The target is a bacterial transglycosylase SLT domain-containing protein, possibly just one domain of it: MGLCQFMPGTWDQIAGELDFPANASAFAPELSIEAAAYYMGRLRAQWSAPRPETDRHSLALASYNGGLGNILAAQAKCQGANGYEQIITCLPQVTGAHSRETINYVDHVWRYFKIMLLGD

The starting design is a 66-residue minibinder: MSKEKLDELLEALVEAAKEAKKSNSKEEMEEIMREIIKEFFGNVSDENSSILAKFFLPSIVAALAQ

Predicted structure:
């Protein structure tokens, strides 16, 4: 039984709301979780400057969905801002309407995470 | 829940991963992370804490391996 099947309604909501690329989930659940976690680890390492961990993880999530180069370009357009919320305000200047998908992806991941922490 | 509490949880998980990477099995690292999650959020279920530890453990370990 895969991790996503513990809460089918929650999984369906997240999968439907996230415009996942076609690249990660064709394998057994353990392998696709491991591959995604590996890539997230690389992305977290790219955001090495001191910052709160929620900002580091949010920037990694945004990079995972929207492309590391695009989030770096957004950072540059926001004059090297360090926080996720500041950087993401400049993402529309880089990816246009696609920026909404990336922002929603990050929001949905944190919402799921918080729901699991609160026990509902 | 506040960003500050979430920041504190994530920092604790990162520190635990740094310690565990050198000497613990994958299963032991997951157990340590489950205990930290439960310490911060006492009402979290064993099942949910297990899932959360599994999602965060590999990315933290992979980053430290880089």
């Amino acid at each position: 039984m895969g991790l996503c099947q513990f809460m089918p309604g929650t999984w369906d909501q997240i999968a439907g709301e996230l415009d996942f690329p076609a690249n990660a989930s064709a394998f057994a659940p353990e392998l696709s979780i491991e591959a995604a976690a590996y890539y997230m680890g690389r992305l977290r390492a790219q955001w090495s400057a001191p910052r709160p961990e929620t900002d580091r993880h949010s920037l990694a999530l945004a990079s995972y969905n929207g492309g590391l180069g695009n989030i770096l370009a957004a950072q540059a357009k926001c004059q090297g801002a360090n926080g996720y919320e500041q950087i993401i305000t400049c993402l529309p200047q880089v990816t246009g309407a696609h920026s909404r998908e990336t922002i929603n992806y990050v929001d949905h991941v944190w919402r799921y995470f918080k729901i699991m922490l609160l026990g509902d | 829940m506040s960003k500050e509490k979430l920041d504190e949880l994530l920092e604790a998980l990162v520190e635990a991963a740094k310690e565990a990477k050198k000497s613990n099995s994958k299963e032991e690292m997951e157990e340590i992370m489950r205990e930290i999650i439960k310490e911060f959020f006492g009402n979290v279920s064993d099942e949910n804490s297990s899932i959360l530890a599994k999602f965060f453990l590999p990315s933290i370990v992979a980053a430290l391996a880089q």

The site is mostly helical. The binder's first helix meets target Glu53, Thr54, Asp55 and Trp110. Its third helix runs from target Ala37–Gly41 to the hydrophobic patch of Phe113, Met116 and Leu117, where its loops also reach.

All structures and binding effects here come from computation, not measurement. Each round mutates the parent sequence, the best design so far. Mutated residues are the binder's, and the partners they contact are the target's.

## Round 1: Positions 3 and 9

Lys3 hydrogen-bonds to Thr54 and forms a salt bridge with Asp55, while Leu9 rests on Leu117. What does K3E/L9K do?

Result: The pair is predicted to be very harmful, leaving no reliable binding geometry. Repulsion from Asp55 or a charge beside Leu117 could be responsible.

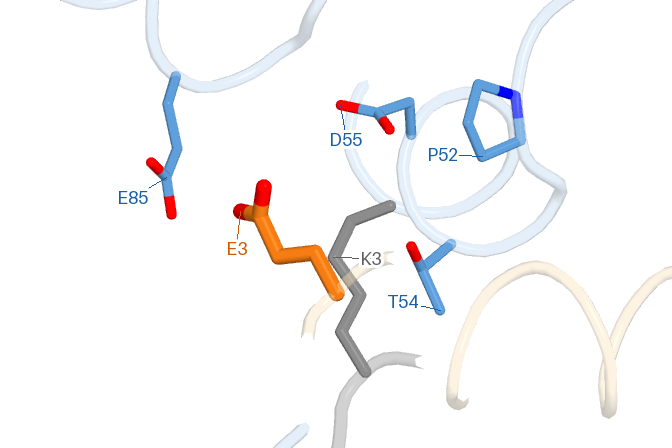
K3E near target Thr54 and Asp55, overlaid on the parent's pose, with the old side chain gray, the new orange and target residues blue. Each close-up shows one of several predicted models, with close polar atoms joined by dashes; the discussion ignores those that don't recur across predictions.

## Round 2: Positions 47, 55 and 62

Glu47 has no steady partner, Phe55 grazes Leu3, and Ala62 touches Tyr38. How does E47R/F55Y/A62S fare?

Result: The modelled interaction gets much stronger, and this becomes the parent sequence. Tyr55 lies against Ala37 and His57, hydrogen-bonding to the latter. Ser62 bonds to the Tyr38 backbone, while Arg47 finds no steady partner. The new hydroxyls plausibly help, though no mutation is tested alone.

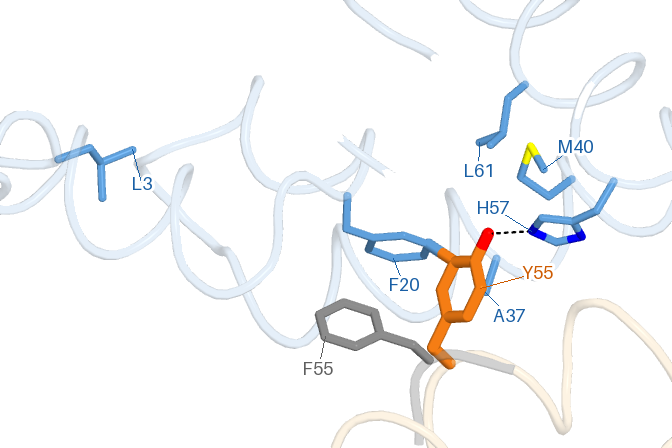
F55Y near target Leu3, Ala37 and His57.

## Round 3: Position 6

Leu6, in the first helix, sits against Trp110 and Lys114. What follows from L6Q?

Result: It is predicted to impair binding severely. Gln6 touches Trp110 and Phe113 and bonds to Thr54, but binder Lys3 loses its bond to Thr54, and binder Asp7 its bond to the Glu53 backbone. An amide probably suits these aromatic surroundings poorly.

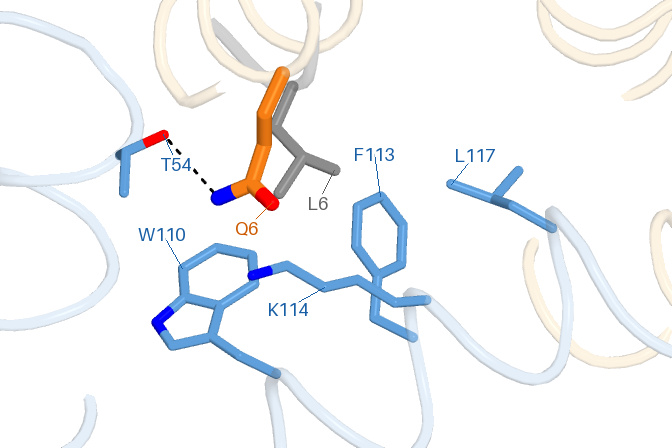
L6Q near target Thr54, Trp110 and Phe113.

## Round 4: Positions 11, 51 and 63

Glu11 contacts Glu53, Ile51 contacts Met116, and Ala63 meets Gly41 and Ala45. What happens with E11F/I51T/A63L?

Result: The modelled interaction weakens sharply. Phe11 only brushes Glu53, Thr51 keeps Met116, and Leu63 trades Gly41 for Arg44. Binder Tyr55 loses His57, perhaps because the bulkier leucine nudges the third helix.

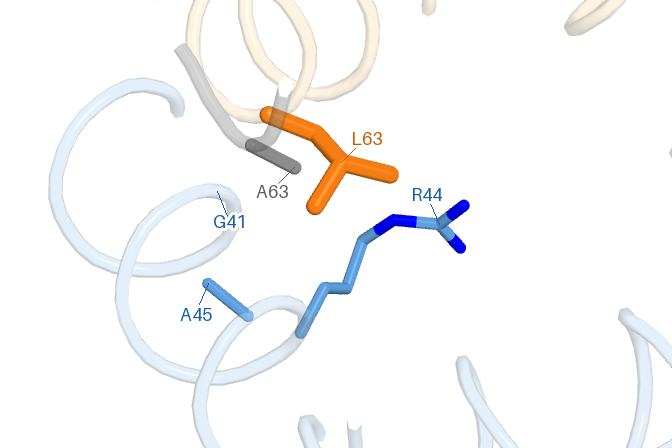
A63L near target Gly41, Arg44 and Ala45.

## Round 5: Positions 44, 48 and 56

Loop residue Val44 touches Leu117, Asn48 bonds to the Met116 backbone, and Phe56 meets Phe113. What is the effect of V44A/N48D/F56M?

Result: The set is predicted to be very harmful, and no dependable complex emerges. Less hydrophobic cover, a lost amide donor or a missing aromatic ring could each contribute.

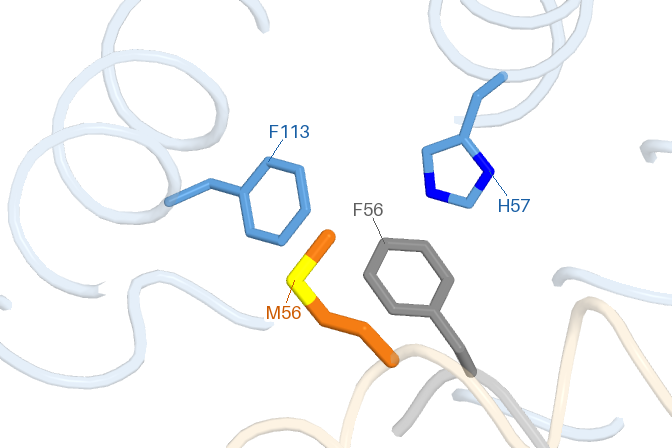
F56M near target His57 and Phe113, overlaid on the parent's pose.

## Round 6: Positions 59 and 62

Ser59 touches Ala37, and Ser62 bonds to the Tyr38 backbone. How does S59E/S62W compare?

Result: The modelled interaction becomes far weaker, and the binder shifts. Glu59 makes only glancing contacts, Trp62 moves to Ala37, and the hydrogen bonds from binder positions 55 and 62 vanish. The larger side chains likely lack room against this helix.

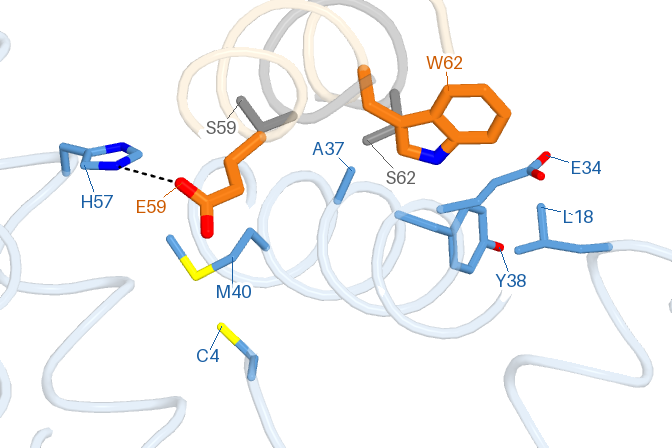
S59E/S62W near target Ala37, Tyr38 and Met40.

## Round 7: Position 52

Leu52, in the third helix, nestles among Phe113, Met116 and Leu117. What does L52E do?

Result: It is predicted to impair binding greatly, with no trustworthy placement of the binder. Burying a carboxylate in this nonpolar patch is probably costly.

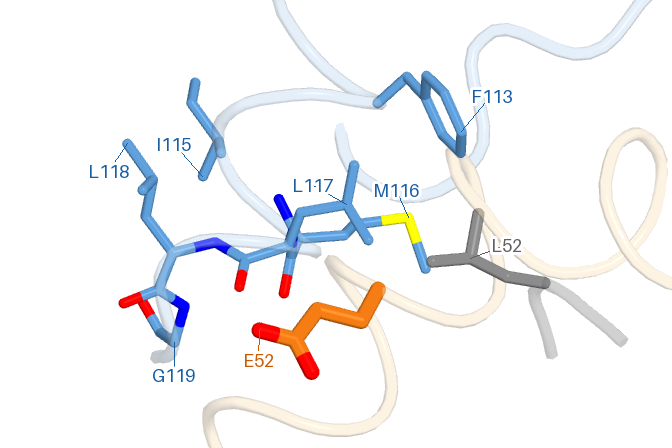
L52E near target Phe113, Met116 and Leu117, overlaid on the parent's pose.

## Round 8: Position 59

Ser59 rests against Ala37. What comes of S59T?

Result: The mutation is predicted to be helpful and joins the parent sequence. Thr59 reaches Met40 as well as Ala37, and binder Tyr55 picks up Trp11. The added methyl may fill a small gap in this background.

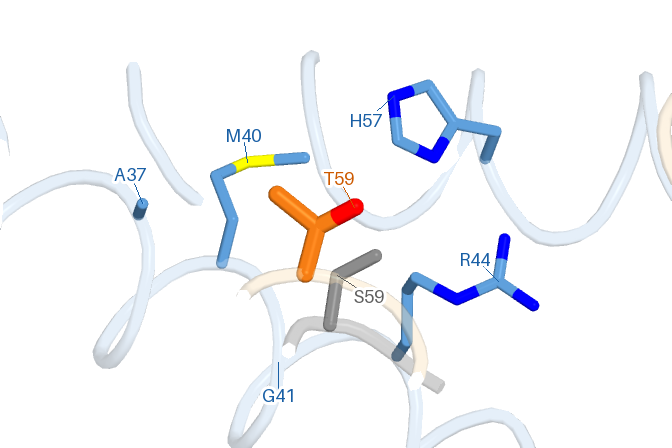
S59T near target Ala37 and Met40.

## Round 9: Position 50

Ser50, in the third helix, has no steady target contact. Does S50A matter?

Result: The modelled interaction gets weaker. Ala50 has no partner either; elsewhere, binder Met1 loses Leu118 and binder Leu6 gains Thr54. These contacts offer no clear explanation.

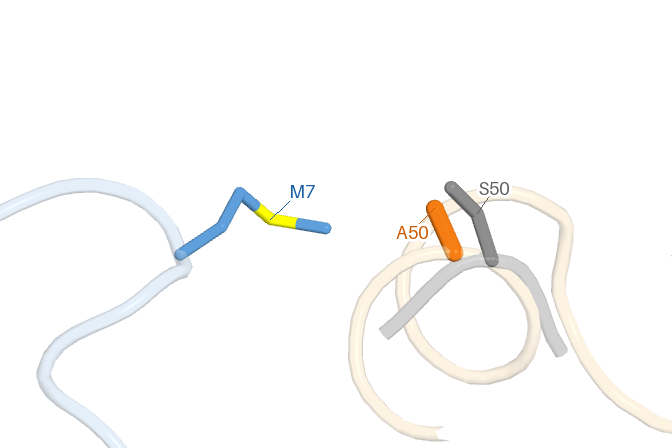
S50A with target Met7.

## Round 10: Positions 44, 48 and 66

Val44 touches Leu117, Asn48 bonds to the Met116 backbone, and terminal Gln66 meets Ala45. How does V44N/N48Y/Q66L fare?

Result: The combination is predicted to be very harmful, leaving the binder's position uncertain. As in round 5, both Val44 and Asn48 are replaced, which suggests, without proving, that at least one matters.

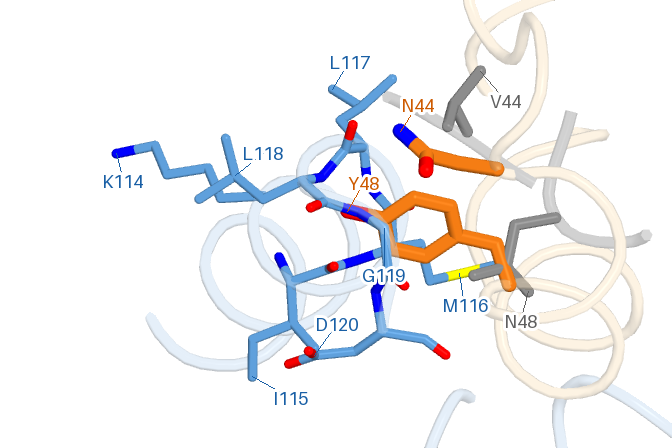
V44N/N48Y near target Met116 and Leu117, overlaid on the parent's pose.

## Round 11: Positions 41 and 56

Loop residue Phe41 leans on Leu117, and Phe56 on His57 and Phe113. What happens with F41L/F56I?

Result: Predicted binding is badly impaired, with no convincing arrangement of the complex. Both replacements are hydrophobic, so ring size or shape probably matters at one position or both.

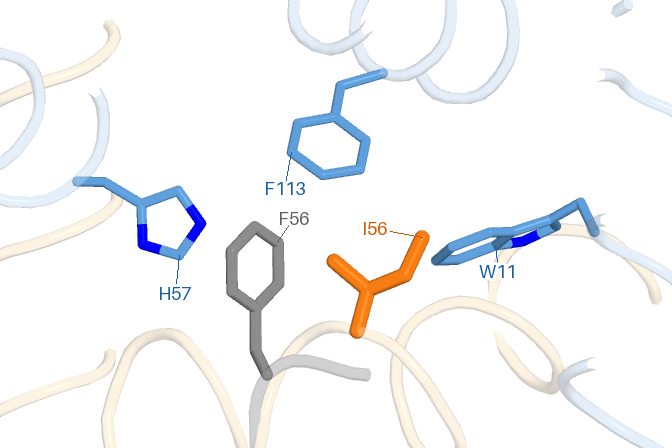
F56I near target His57 and Phe113, overlaid on the parent's pose.

## Round 12: Positions 50 and 58

Ser50 has no steady partner, while Pro58 touches Ala37 and Tyr38. What does S50A/P58I do?

Result: The pair is predicted to improve binding, and both mutations are carried forward. Ile58 extends its contacts to Glu34, binder Thr59 reaches Arg44, and Ala50 remains unengaged. Since S50A alone did worse, P58I likely supplies the gain, perhaps by covering more surface or regularizing the third helix.

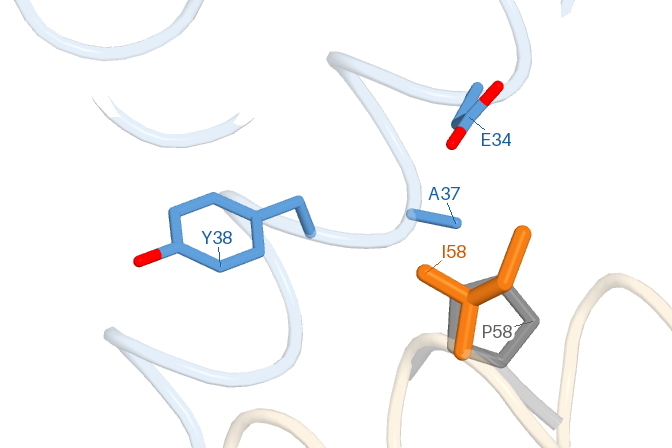
P58I near target Glu34, Ala37 and Tyr38.

## Round 13: Positions 41 and 52

Phe41 contacts Leu117, and Leu52 contacts Phe113, Met116 and Leu117. What follows from F41H/L52M?

Result: The modelled interaction gets much weaker, and the binder moves. Neither new residue holds a steady target contact. A more polar ring or a more flexible chain may fit the patch poorly.

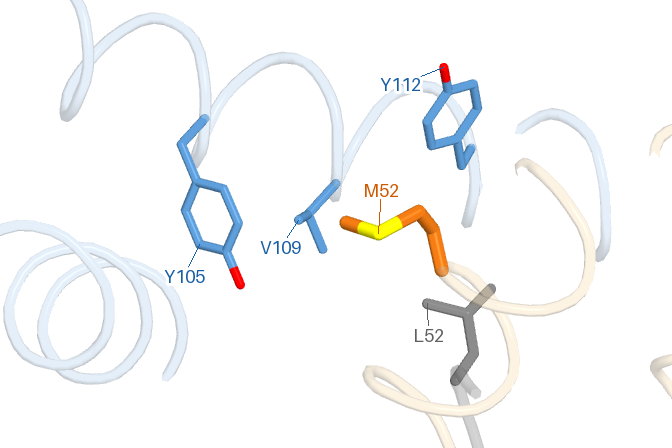
L52M near target Tyr105, Val109 and Tyr112, with the old binder overlaid on the new pose.

## Round 14: Position 59

Thr59 now bonds to the Ala37 backbone and touches Met40 and Arg44. What is the effect of T59S?

Result: It is predicted to be harmless but no better, so threonine stays. Ser59 touches only Ala37, while binder Val14 gains Glu53 and binder Ala63 gains Ala45. The methyl's benefit in round 8 apparently depends on context.

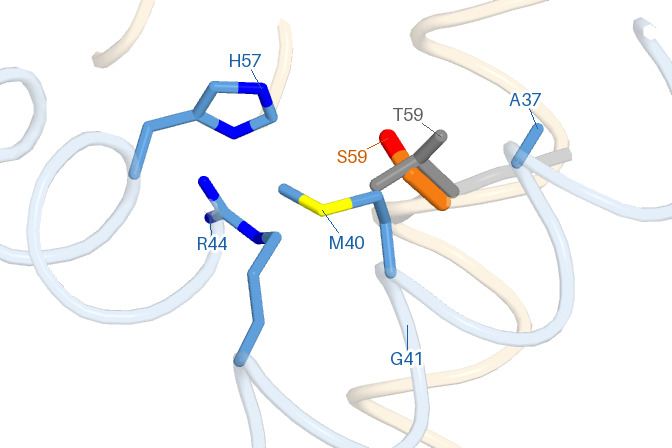
T59S near target Ala37, Met40 and Arg44.

## Round 15: Positions 1, 43 and 45

In the binder's loops, Met1 meets Lys114, Leu117 and Leu118, Asn43 skims Leu117–Gly119, and Ser45 has no steady partner. How does M1I/N43M/S45N compare?

Result: These mutations are predicted to impair binding severely, and no reliable complex forms in the model. Losing methionine's reach or altering the loop's shape could explain it.

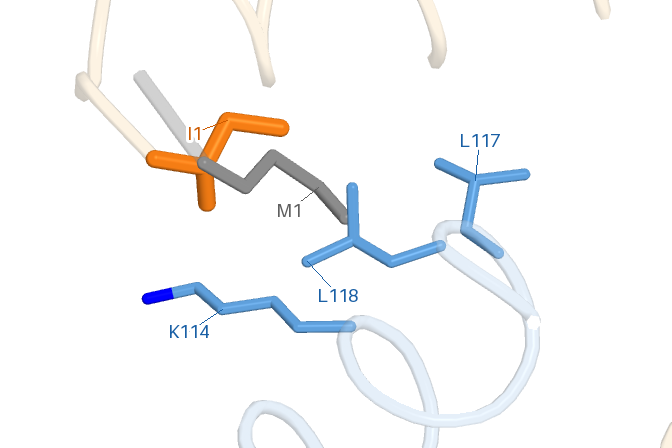
M1I near target Lys114, Leu117 and Leu118.

## Round 16: Positions 1, 7 and 10

Met1 touches Lys114, Leu117 and Leu118. Asp7 bonds to Thr54 and the backbone of Glu53 and Thr54, and Leu10 rests on both. What does M1E/D7Y/L10I do?

Result: The set is predicted to be very harmful, leaving the binding geometry unresolved. Tyrosine probably cannot reproduce aspartate's bonds, and glutamate may suit the target's leucines poorly, but the effects cannot be separated.

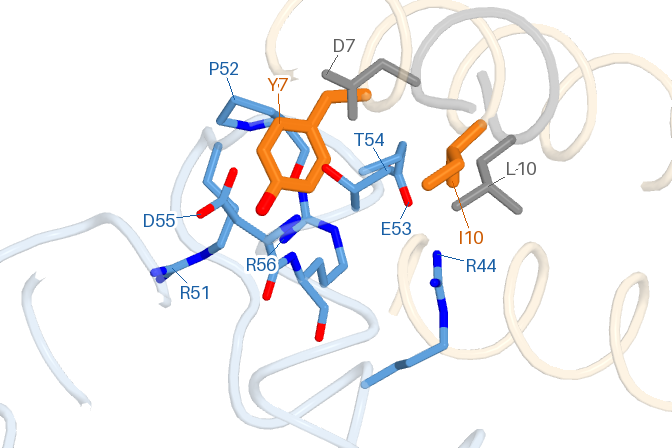
D7Y/L10I near target Glu53 and Thr54, overlaid on the parent's pose.

## The final design

The overall best comes from round 12 and carries E47R/S50A/F55Y/P58I/T59S's reverse, S59T, and A62S, meaning Arg47, Ala50, Tyr55, Ile58, Thr59 and Ser62 replace the starting residues. Its interface is confidently modelled and predicted to be much stronger than the starting one.

Final sequence: MSKEKLDELLEALVEAAKEAKKSNSKEEMEEIMREIIKEFFGNVSDRNSAILAKYFLITIVSALAQ

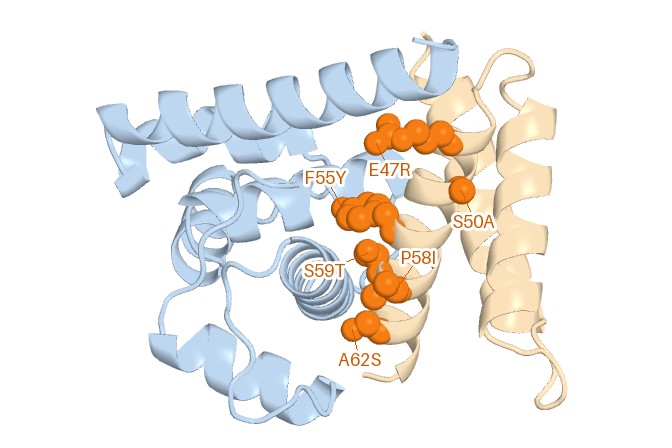
The final complex, with the target pale blue, the binder pale orange and side chains changed from the start as orange spheres.

## What this target wants

The predictions favor hydrophobic cover over target Trp110, Phe113, Met116 and Leu117. Binder Leu6 and Leu52 have the clearest support, from single mutations. Evidence for binder Met1, Phe41, Val44, Ile51 and Phe56 comes only from combinations.

They also favor keeping polar anchors: binder Lys3 and Asp7 at target Glu53–Asp55, Asn48 at the target Met116 backbone, and Tyr55 at target His57. Along target Glu34–Gly41, the preferred binder residues are isoleucine at 58, threonine or serine at 59, serine at 62 and alanine at 63.

The models argue against glutamine at binder position 6, a negative charge at 52, and combinations that remove the binder's phenylalanines or add bulk at 59, 62 and 63.